# Mutating an antibody Fv against a FrmR-family regulator

The binder covers a helical surface on a FrmR-family DNA-binding transcriptional regulator from Clostridiaceae. One part of this surface is crowded with lysines and arginines, while the adjoining part presents histidine, glutamine and smaller side chains. All structures and binding effects described here are computed predictions, and none has been measured.

Target sequence: MEDTARKDLIKRLKTIRGHIQGVEKMIEENKECDAVMQQITAIKSSVEKVGWILIKDHAAECIVKNPSDREEVNRTIQKIAQFLK

Starting Fv: VH: EVQLVQSGAEVKKPGSSVKVSCKASGGSFSNYYISWVRQAPGQGLEWMGVIDPKYGRTNYAQKFQGRVTITADESTSTAYMELSSLRSEDTAVYYCARGKKYPSDEPGVNYWGQGTLVTVSS VL: NFMLTQPHSVSESPGKTVTISCTRSSGDIEYEDNQWYQQRPGSAPTTVIYDDSKRPSGVPDRFSGSIDSSSNSASLTISGLKTEDEADYYCQSSDLSKFLYVFGGGTKLTVL

In silico complex, binder last:
Amino acid sequence: MEDTARKDLIKRLKTIRGHIQGVEKMIEENKECDAVMQQITAIKSSVEKVGWILIKDHAAECIVKNPSDREEVNRTIQKIAQFLK
Amino acid sequence: EVQLVQSGAEVKKPGSSVKVSCKASGGSFSNYYISWVRQAPGQGLEWMGVIDPKYGRTNYAQKFQGRVTITADESTSTAYMELSSLRSEDTAVYYCARGKKYPSDEPGVNYWGQGTLVTVSS
Amino acid sequence: NFMLTQPHSVSESPGKTVTISCTRSSGDIEYEDNQWYQQRPGSAPTTVIYDDSKRPSGVPDRFSGSIDSSSNSASLTISGLKTEDEADYYCQSSDLSKFLYVFGGGTKLTVL
Repeated sequence: MEDTARKDLIKRLKTIRGHIQGVEKMIEENKECDAVMQQITAIKSSVEKVGWILIKDHAAECIVKNPSDREEVNRTIQKIAQFLK
Repeated sequence: EVQLVQSGAEVKKPGSSVKVSCKASGGSFSNYYISWVRQAPGQGLEWMGVIDPKYGRTNYAQKFQGRVTITADESTSTAYMELSSLRSEDTAVYYCARGKKYPSDEPGVNYWGQGTLVTVSS
Repeated sequence: NFMLTQPHSVSESPGKTVTISCTRSSGDIEYEDNQWYQQRPGSAPTTVIYDDSKRPSGVPDRFSGSIDSSSNSASLTISGLKTEDEADYYCQSSDLSKFLYVFGGGTKLTVL
């Protein structure tokens, strides 16, 4: 993984961590369920984006190293399928 | 082209409140953070707080906690900053600024509103 | 919270290069979002650097930004100085895990 890509992922995870802390506070303050669920939906989407960036980086690495390695391509496809579940 | 257009200048008495608006035109509103920044005469930039307009999530600088409220109306693409218990030292130009939410998701260009002068005098 | 320290003023001749420093007091500047703004007298600020080192459209490539993790600092470098570069410059950094942002005190650039 490139150093700039690694830094970007860490920044995304720091942001997600702060968002989760915000939801914790909303629950402590007994905020409405709809408001809390709206924040949970945003966090879910942000975590999924991190997952897609990681999968995309791994898939690109496989293709460059071993473009004809059918076993590694199949493993990459299975990781994508598992993440979509 | 994205523009942030702020409400006009205001003159206020000590102890009152002011509410400044910031309307985004020509672009997406809810996919960005909106910050409020002020600048007293002859002074530097001072961050007041931020809102995620899509989710209403806010945070404020400790100095303004309890006196500032930042809100947003997605349907009108407008953010608001309300500052209460005004004092003469709150005399400043107040700016809104649009920033990106995440690194590498989109071109991160902060657009700045034109500024709103708030004068607090007896 | 953290502070960002900038020199109060810098000066240099037209055609030369100037570097403005921005030192972060705590937390790793490397893993935060860092920006630079230019403000001419009587005007709203404008962004000259975002995401540590990127230039918005319309900002000349003689403006560059960098991060030095060892000194925990950001730098704005302006090469080929022009008299129109005379302005105040502010750095900004974040604490992403706390959803907060801080400005440096600003640096007055004089082009002599």

Binder residues are marked HC (heavy chain) or LC (light chain), and unmarked residues belong to the target. Numbering runs sequentially along each chain, without an antibody numbering scheme. Each variant is made from and compared with the incumbent, the best design so far.

## 1. HC D105R + LC Y31R + LC S97I

This triple mutant is predicted to bind far more weakly than the starting design. Originally, HC Asp105 forms salt bridges with Arg12 and Lys49, LC Tyr31 lies against Lys7, Ile10 and Lys14, and LC Ser97 skims the surface around Arg17. The variant cannot be placed reliably. Added arginines plausibly repel this basic surface, though their individual effects are unresolved.

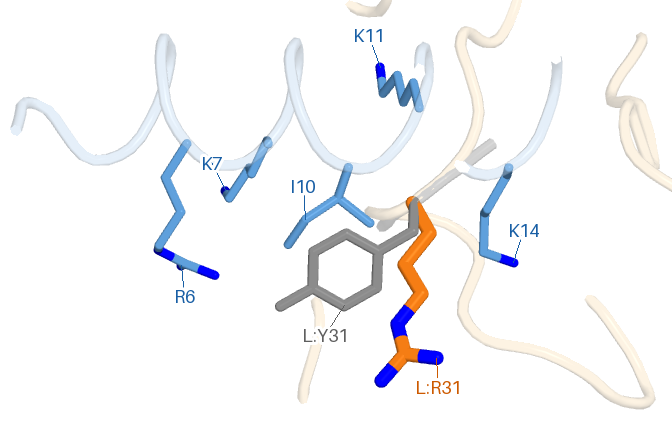
LC Y31R is overlaid on the earlier pose near Lys7, Ile10 and Lys14, with the old side chain gray, the new one orange and target residues blue. These views use one predicted model apiece and draw its polar contacts as dashes; the description keeps to bonds found in a majority of the models.

## 2. HC D52N

HC D52N makes predicted binding much weaker. HC Asp52, in CDR-H2, has no consistent contact with the target, and the asparagine variant has no dependable pose. The contacts do not explain the loss, although the carboxylate might help organize its loop.

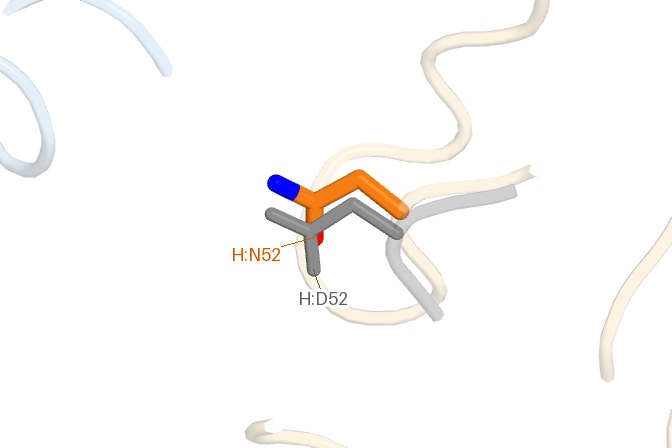
HC D52N is overlaid on the earlier pose, with no target residue close enough to draw.

## 3. HC D105G + LC Y31W + LC E32Y

With these mutations, the Fv is expected to bind far more weakly. They remove the carboxylates that pair HC Asp105 with Arg12 and Lys49, and LC Glu32 with Lys14, while enlarging the ring beside Ile10. No trustworthy pose emerges. Lost charge pairing and crowding are both possible causes.

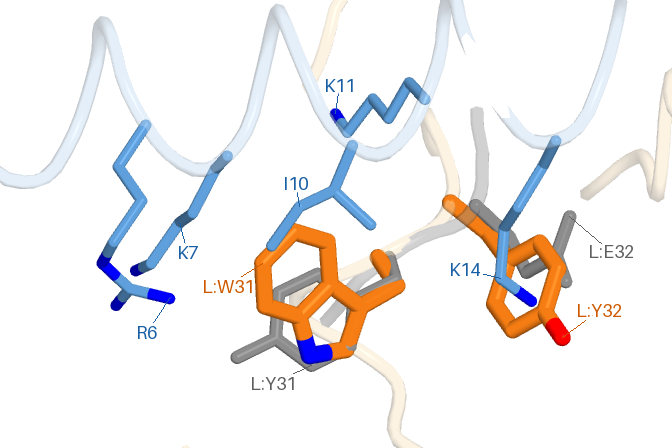
LC Y31W + LC E32Y are superimposed on the earlier pose beside Lys7, Ile10, Lys11 and Lys14.

## 4. LC D52Q

Predicted binding is essentially unchanged by LC D52Q, and the mutation is not kept. Aspartate and glutamine both only graze Lys11 from CDR-L2, which suggests that this charge contributes little in the starting design.

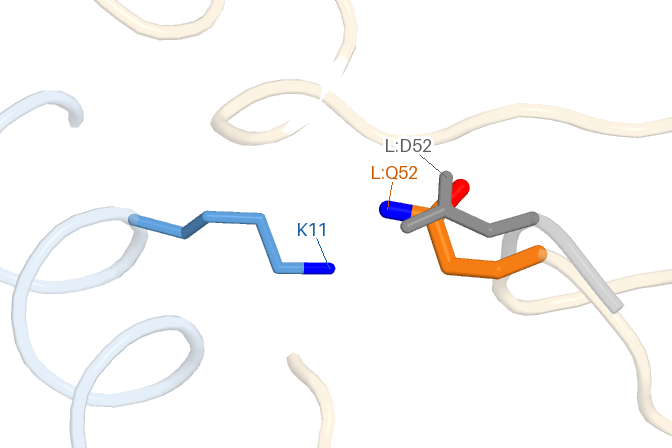
LC D52Q is shown next to Lys11.

## 5. HC Y102N

The HC Y102N variant is predicted to bind much more weakly. In CDR-H3, HC Tyr102 rests on Arg12 and Thr15 and hydrogen-bonds to Ser46. Asparagine is polar but probably too short to reproduce that combination of packing and reach, and the variant's placement is uncertain.

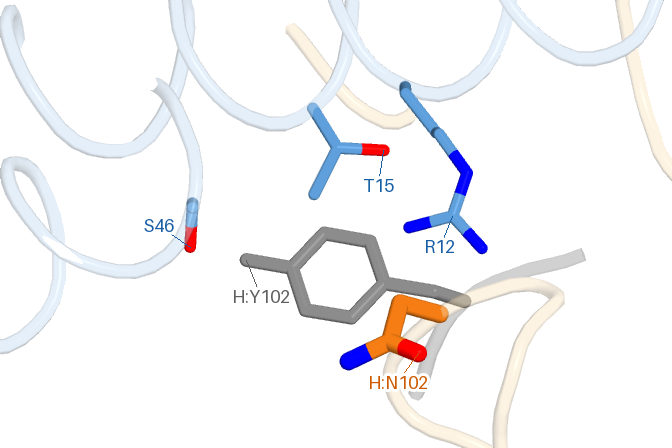
HC Y102N is overlaid on the earlier pose with Arg12, Thr15 and Ser46.

## 6. HC S104G

HC S104G weakens predicted binding. HC Ser104 hydrogen-bonds to Arg12, whereas the glycine variant yields no reliable pose. Glycine removes the hydroxyl and allows more backbone motion, either of which could loosen the hold of CDR-H3.

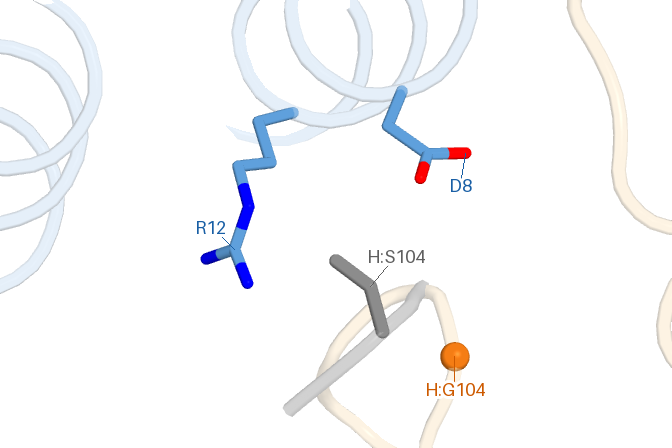
HC S104G is superimposed on the earlier pose near Asp8 and Arg12.

## 7. HC Y55S

With HC Y55S, modelled binding is far weaker, so the starting design remains the incumbent. HC Tyr55 in CDR-H2 lies across Gln38, Gln39 and Ala42 and shares a backbone hydrogen bond with Gln39. The serine variant cannot be positioned with confidence. A small hydroxyl-bearing side chain apparently cannot replace the ring's broad surface.

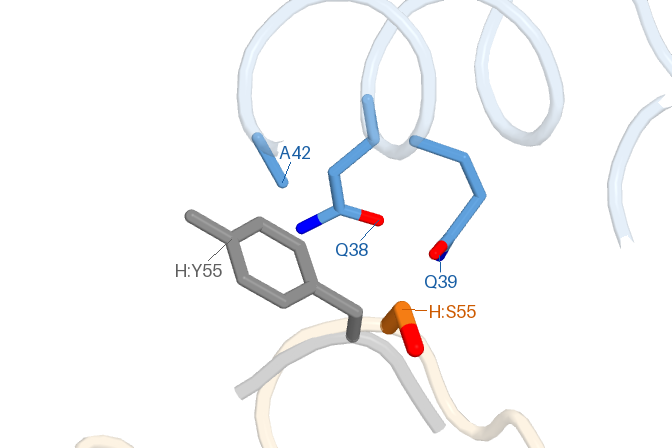
HC Y55S is overlaid on the earlier pose beside Gln38, Gln39 and Ala42.

## 8. HC R57M

The HC R57M variant is predicted to bind more tightly and becomes the incumbent. HC Arg57 in CDR-H2 contacts His19, and methionine keeps that contact while adding Gly22. A flexible, nonpolar side chain may suit the helix surface that glycine leaves exposed, and shedding a positive charge may also help. Elsewhere, LC Ser97 settles against Arg17 and LC Asp33 loses its salt bridge to Lys11.

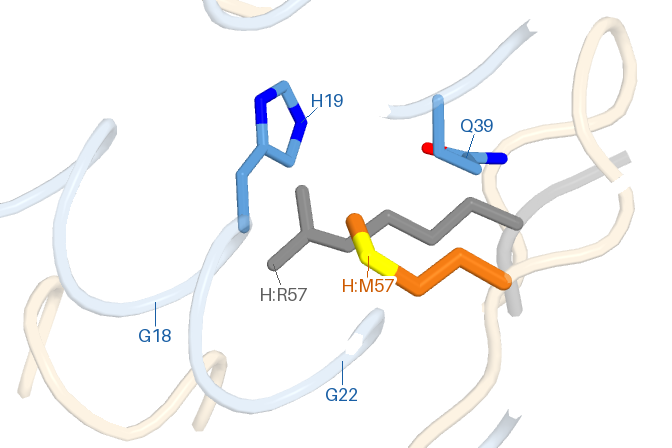
HC R57M is shown with Gly18, His19, Gly22 and Gln39.

## 9. HC Y55T + HC Y102G + LC L96Q

This combination is predicted to bind more weakly than the new incumbent. HC Thr55 meets Gly22, Met26 and Gln39, a shift from the tyrosine's patch. HC Gly102 gives up the Arg12 and Ser46 contacts and only brushes Thr15. In CDR-L3, LC Gln96 makes glancing contacts where leucine leaned on Lys11 and Lys14. Reduced packing probably outweighs the restored bridge from LC Asp33 to Lys11.

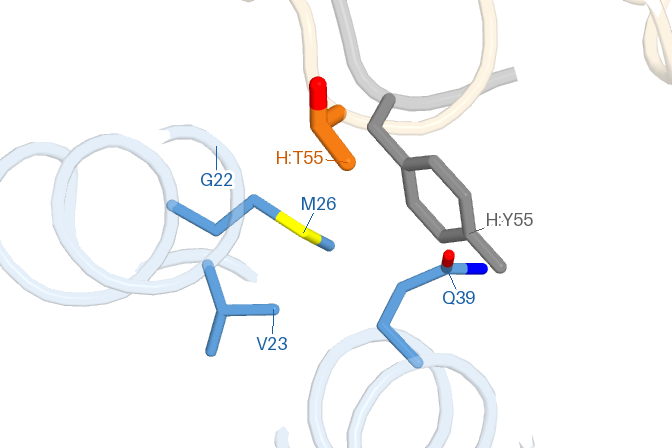
HC Y55T is shown near Gly22, Val23, Met26 and Gln39, with the old binder overlaid on the new pose.

## 10. HC T58Y + HC Y102H + LC L96R

Together these mutations weaken predicted binding. HC Tyr58 packs against Lys25, which threonine hardly reached, and LC Arg96 keeps the Lys14 contact while trading Lys11 packing for a hydrogen bond to Thr15. HC His102, however, lacks the tyrosine's packing and its bond to Ser46. Other losses include the incumbent's salt bridge from LC Asp52 to Lys11, so no single mutation can be blamed.

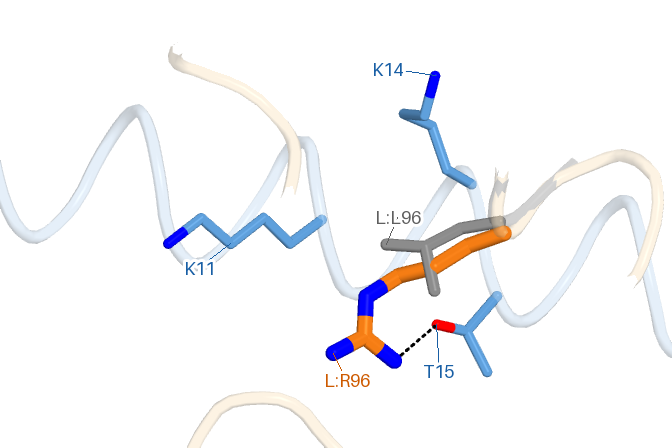
LC L96R is shown beside Lys11, Lys14 and Thr15.

## 11. LC Y31D

An Fv carrying LC Y31D is expected to bind far more weakly. LC Tyr31 in CDR-L1 packs against Lys7, Ile10 and Lys14, and the aspartate variant has no credible pose. Although an acid complements lysine's charge, this spot seems to need a ring that can cover isoleucine and the lysines' hydrocarbon stems.

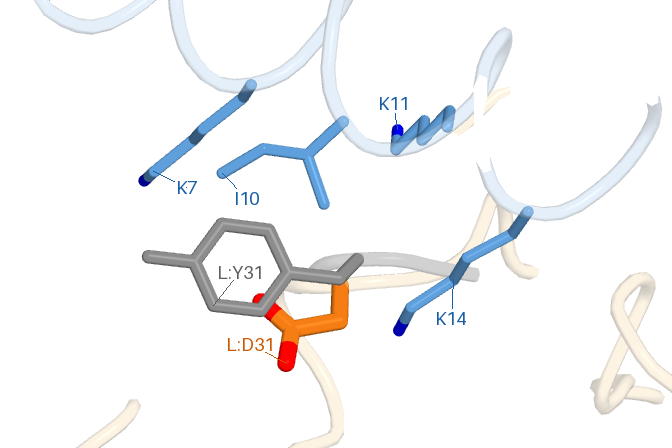
LC Y31D is shown among Lys7, Ile10, Lys11 and Lys14.

## 12. LC S53T

LC S53T leaves predicted binding about level and is not carried forward. Neither serine nor threonine at this CDR-L2 position engages the target steadily, so the extra methyl group presumably has little to act on.

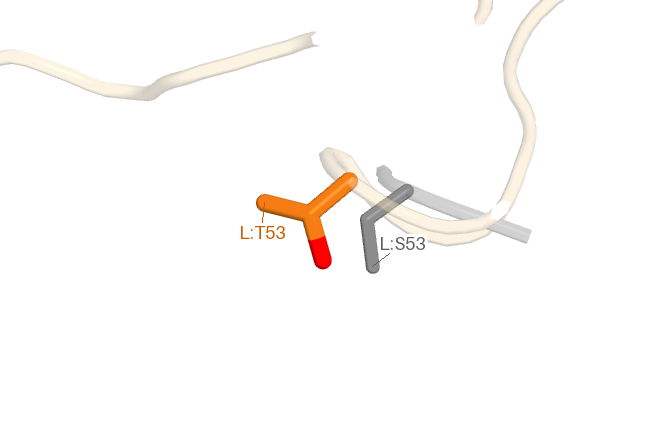
LC S53T is shown with no target residue near enough to draw.

## 13. HC K54S + HC G99L + LC E30Q

This variant is predicted to bind more tightly and takes over as the incumbent, retaining HC R57M. LC Gln30 packs against Lys7, which the previous incumbent's glutamate only grazed. HC Ser54 brushes Gln39 where lysine had no lasting contact, and HC position 99 makes no steady contact before or after.

Nearby contacts also shift. HC Tyr55 gains Gly22 and Met26 while losing Ala42 and its backbone hydrogen bond with Gln39, and HC Met57 exchanges His19 for Lys25. This repacking may underlie the gain, but the credit belongs to the mutations as a set.

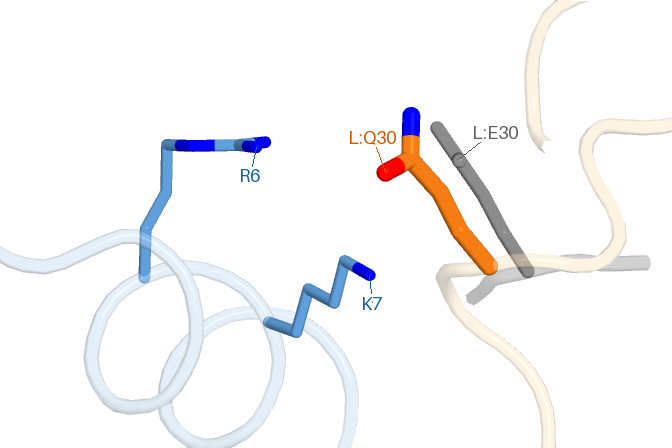
LC E30Q is shown beside Arg6 and Lys7.

## 14. HC Y102H + LC Q30E + LC D33N

Computed binding is weaker with these mutations. LC Glu30 keeps the packing against Lys7 and adds a salt bridge to it, while LC Asn33 skims Lys11 where aspartate had no steady partner. HC His102 retains just a faint contact with Arg12, and HC Tyr55 leaves Gly22 and Met26. Losing HC Tyr102 is a likely contributor, though it is not isolated here.

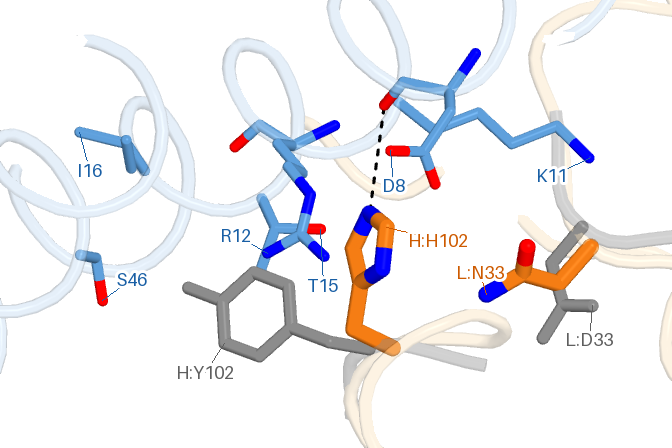
HC Y102H + LC D33N are shown with Asp8, Lys11, Arg12, Thr15, Ile16 and Ser46.

## 15. LC Y31K

LC Y31K sharply weakens predicted binding. In this incumbent, LC Tyr31 hydrogen-bonds to Arg6 and nestles against Arg6, Lys7, Ile10 and Lys14. The lysine variant cannot be placed reliably. Repulsion may contribute, but aspartate also fares badly here, so loss of the tyrosine is the simpler explanation.

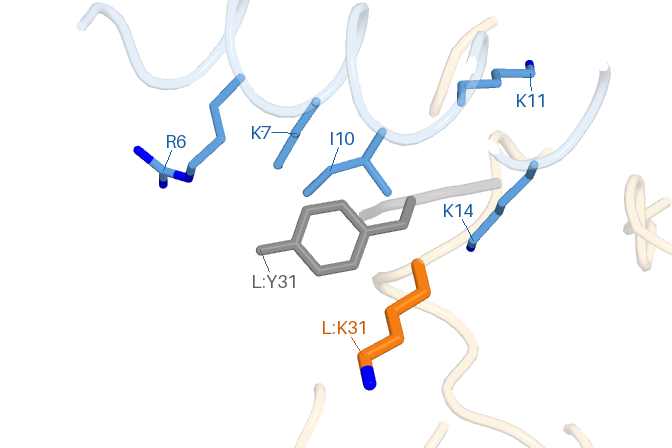
LC Y31K is shown among Arg6, Lys7, Ile10, Lys11 and Lys14.

## 16. HC Y102G

With HC Y102G alone, the Fv is predicted to bind more weakly. The ring's packing against Arg12 and Thr15 and the hydrogen bond to Ser46 give way to a marginal contact with Thr15. HC Pro103 now meets Arg12 and HC Tyr55 hydrogen-bonds to His19, but these adjustments apparently fall short of replacing the tyrosine.

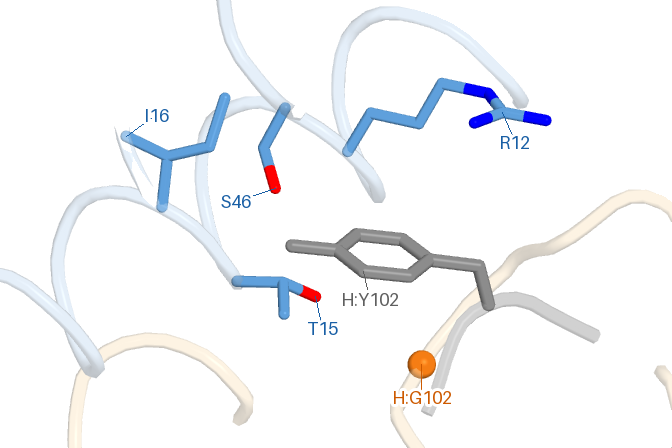
HC Y102G is shown near Arg12, Thr15, Ile16 and Ser46.

## 17. HC S54T + LC Y31F + LC D52W

Much weaker binding is predicted for this combination. LC Phe31 still lies against Arg6, Lys7 and Ile10 but loses the Arg6 hydrogen bond and the Lys14 contact. LC Trp52 replaces a salt bridge to Lys11 with packing against Lys7 and Lys11. HC Thr54 loses serine's light touch on Gln39, and HC Tyr55 shifts from Gly22 and Met26 toward Ala42. The lost polar contacts may matter, but their effects cannot be separated.

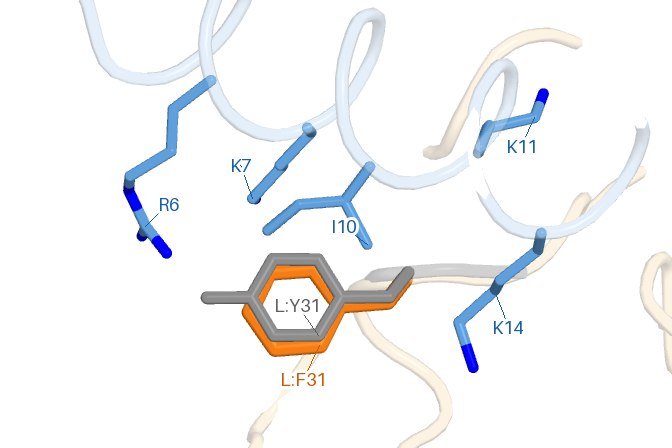
LC Y31F is shown with Arg6, Lys7, Ile10, Lys11 and Lys14.

## 18. LC S53T

On the current incumbent, LC S53T is predicted to make no appreciable difference to binding and is not kept. As in variant 12, neither side chain has a consistent partner on the target.

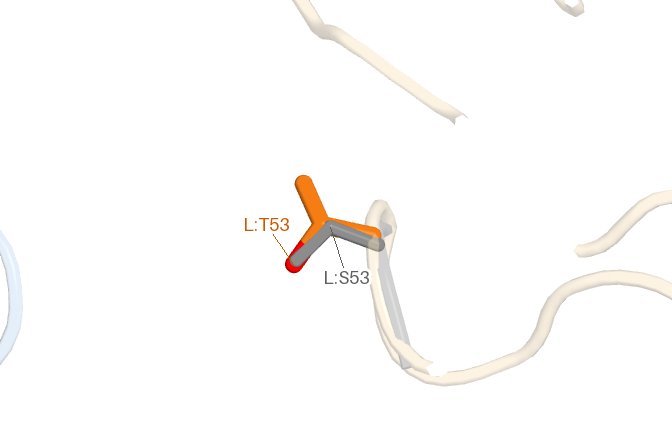
LC S53T is shown without target residues, as none lies close enough.

## The final design

The best design is variant 13, which carries HC K54S + HC R57M + HC G99L + LC E30Q. It is predicted to bind far more tightly than the starting Fv, and its interface is modelled with moderate confidence.

Final Fv: VH: EVQLVQSGAEVKKPGSSVKVSCKASGGSFSNYYISWVRQAPGQGLEWMGVIDPSYGMTNYAQKFQGRVTITADESTSTAYMELSSLRSEDTAVYYCARLKKYPSDEPGVNYWGQGTLVTVSS VL: NFMLTQPHSVSESPGKTVTISCTRSSGDIQYEDNQWYQQRPGSAPTTVIYDDSKRPSGVPDRFSGSIDSSSNSASLTISGLKTEDEADYYCQSSDLSKFLYVFGGGTKLTVL

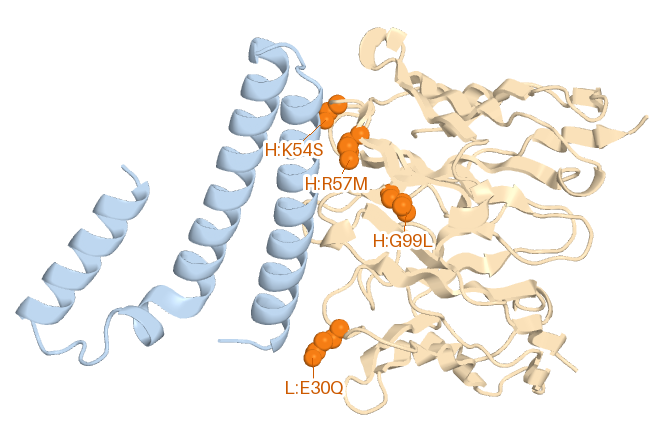
The whole final complex is shown with the target pale blue, the binder pale orange and the side chains that differ from the start as orange spheres.

## What this target wants from a binder

The predictions favor tyrosines as anchors. LC Tyr31 covers Arg6, Lys7, Ile10 and Lys14, HC Tyr102 spans Arg12 and Thr15 to reach Ser46, and HC Tyr55 lies over His19, Gly22, Met26 and Gln39. At each position, a single mutation is enough to weaken predicted binding. Other aromatic residues appear only in combinations, so the evidence against them is less direct.

Around these rings, the predictions favor acidic and polar partners for the basic surface. HC Ser104 and HC Asp105 hold Arg12, LC Glu32 pairs with Lys14, and LC Asp51 and LC Asp52 pair with Lys11. Uncharged packing suits other positions: methionine at HC 57 is the only gain traced to a single mutation, while LC Leu96 and LC Gln30 lie against lysines.

The predictions argue against shrinking the tyrosines, putting either charge at LC 31, or adding several arginines opposite the basic patch. An extra salt bridge or contact does not ensure tighter predicted binding when an anchor is lost alongside it. Even residues without steady target contacts deserve care, since LC Ser53 tolerates a conservative mutation and HC Asp52 does not.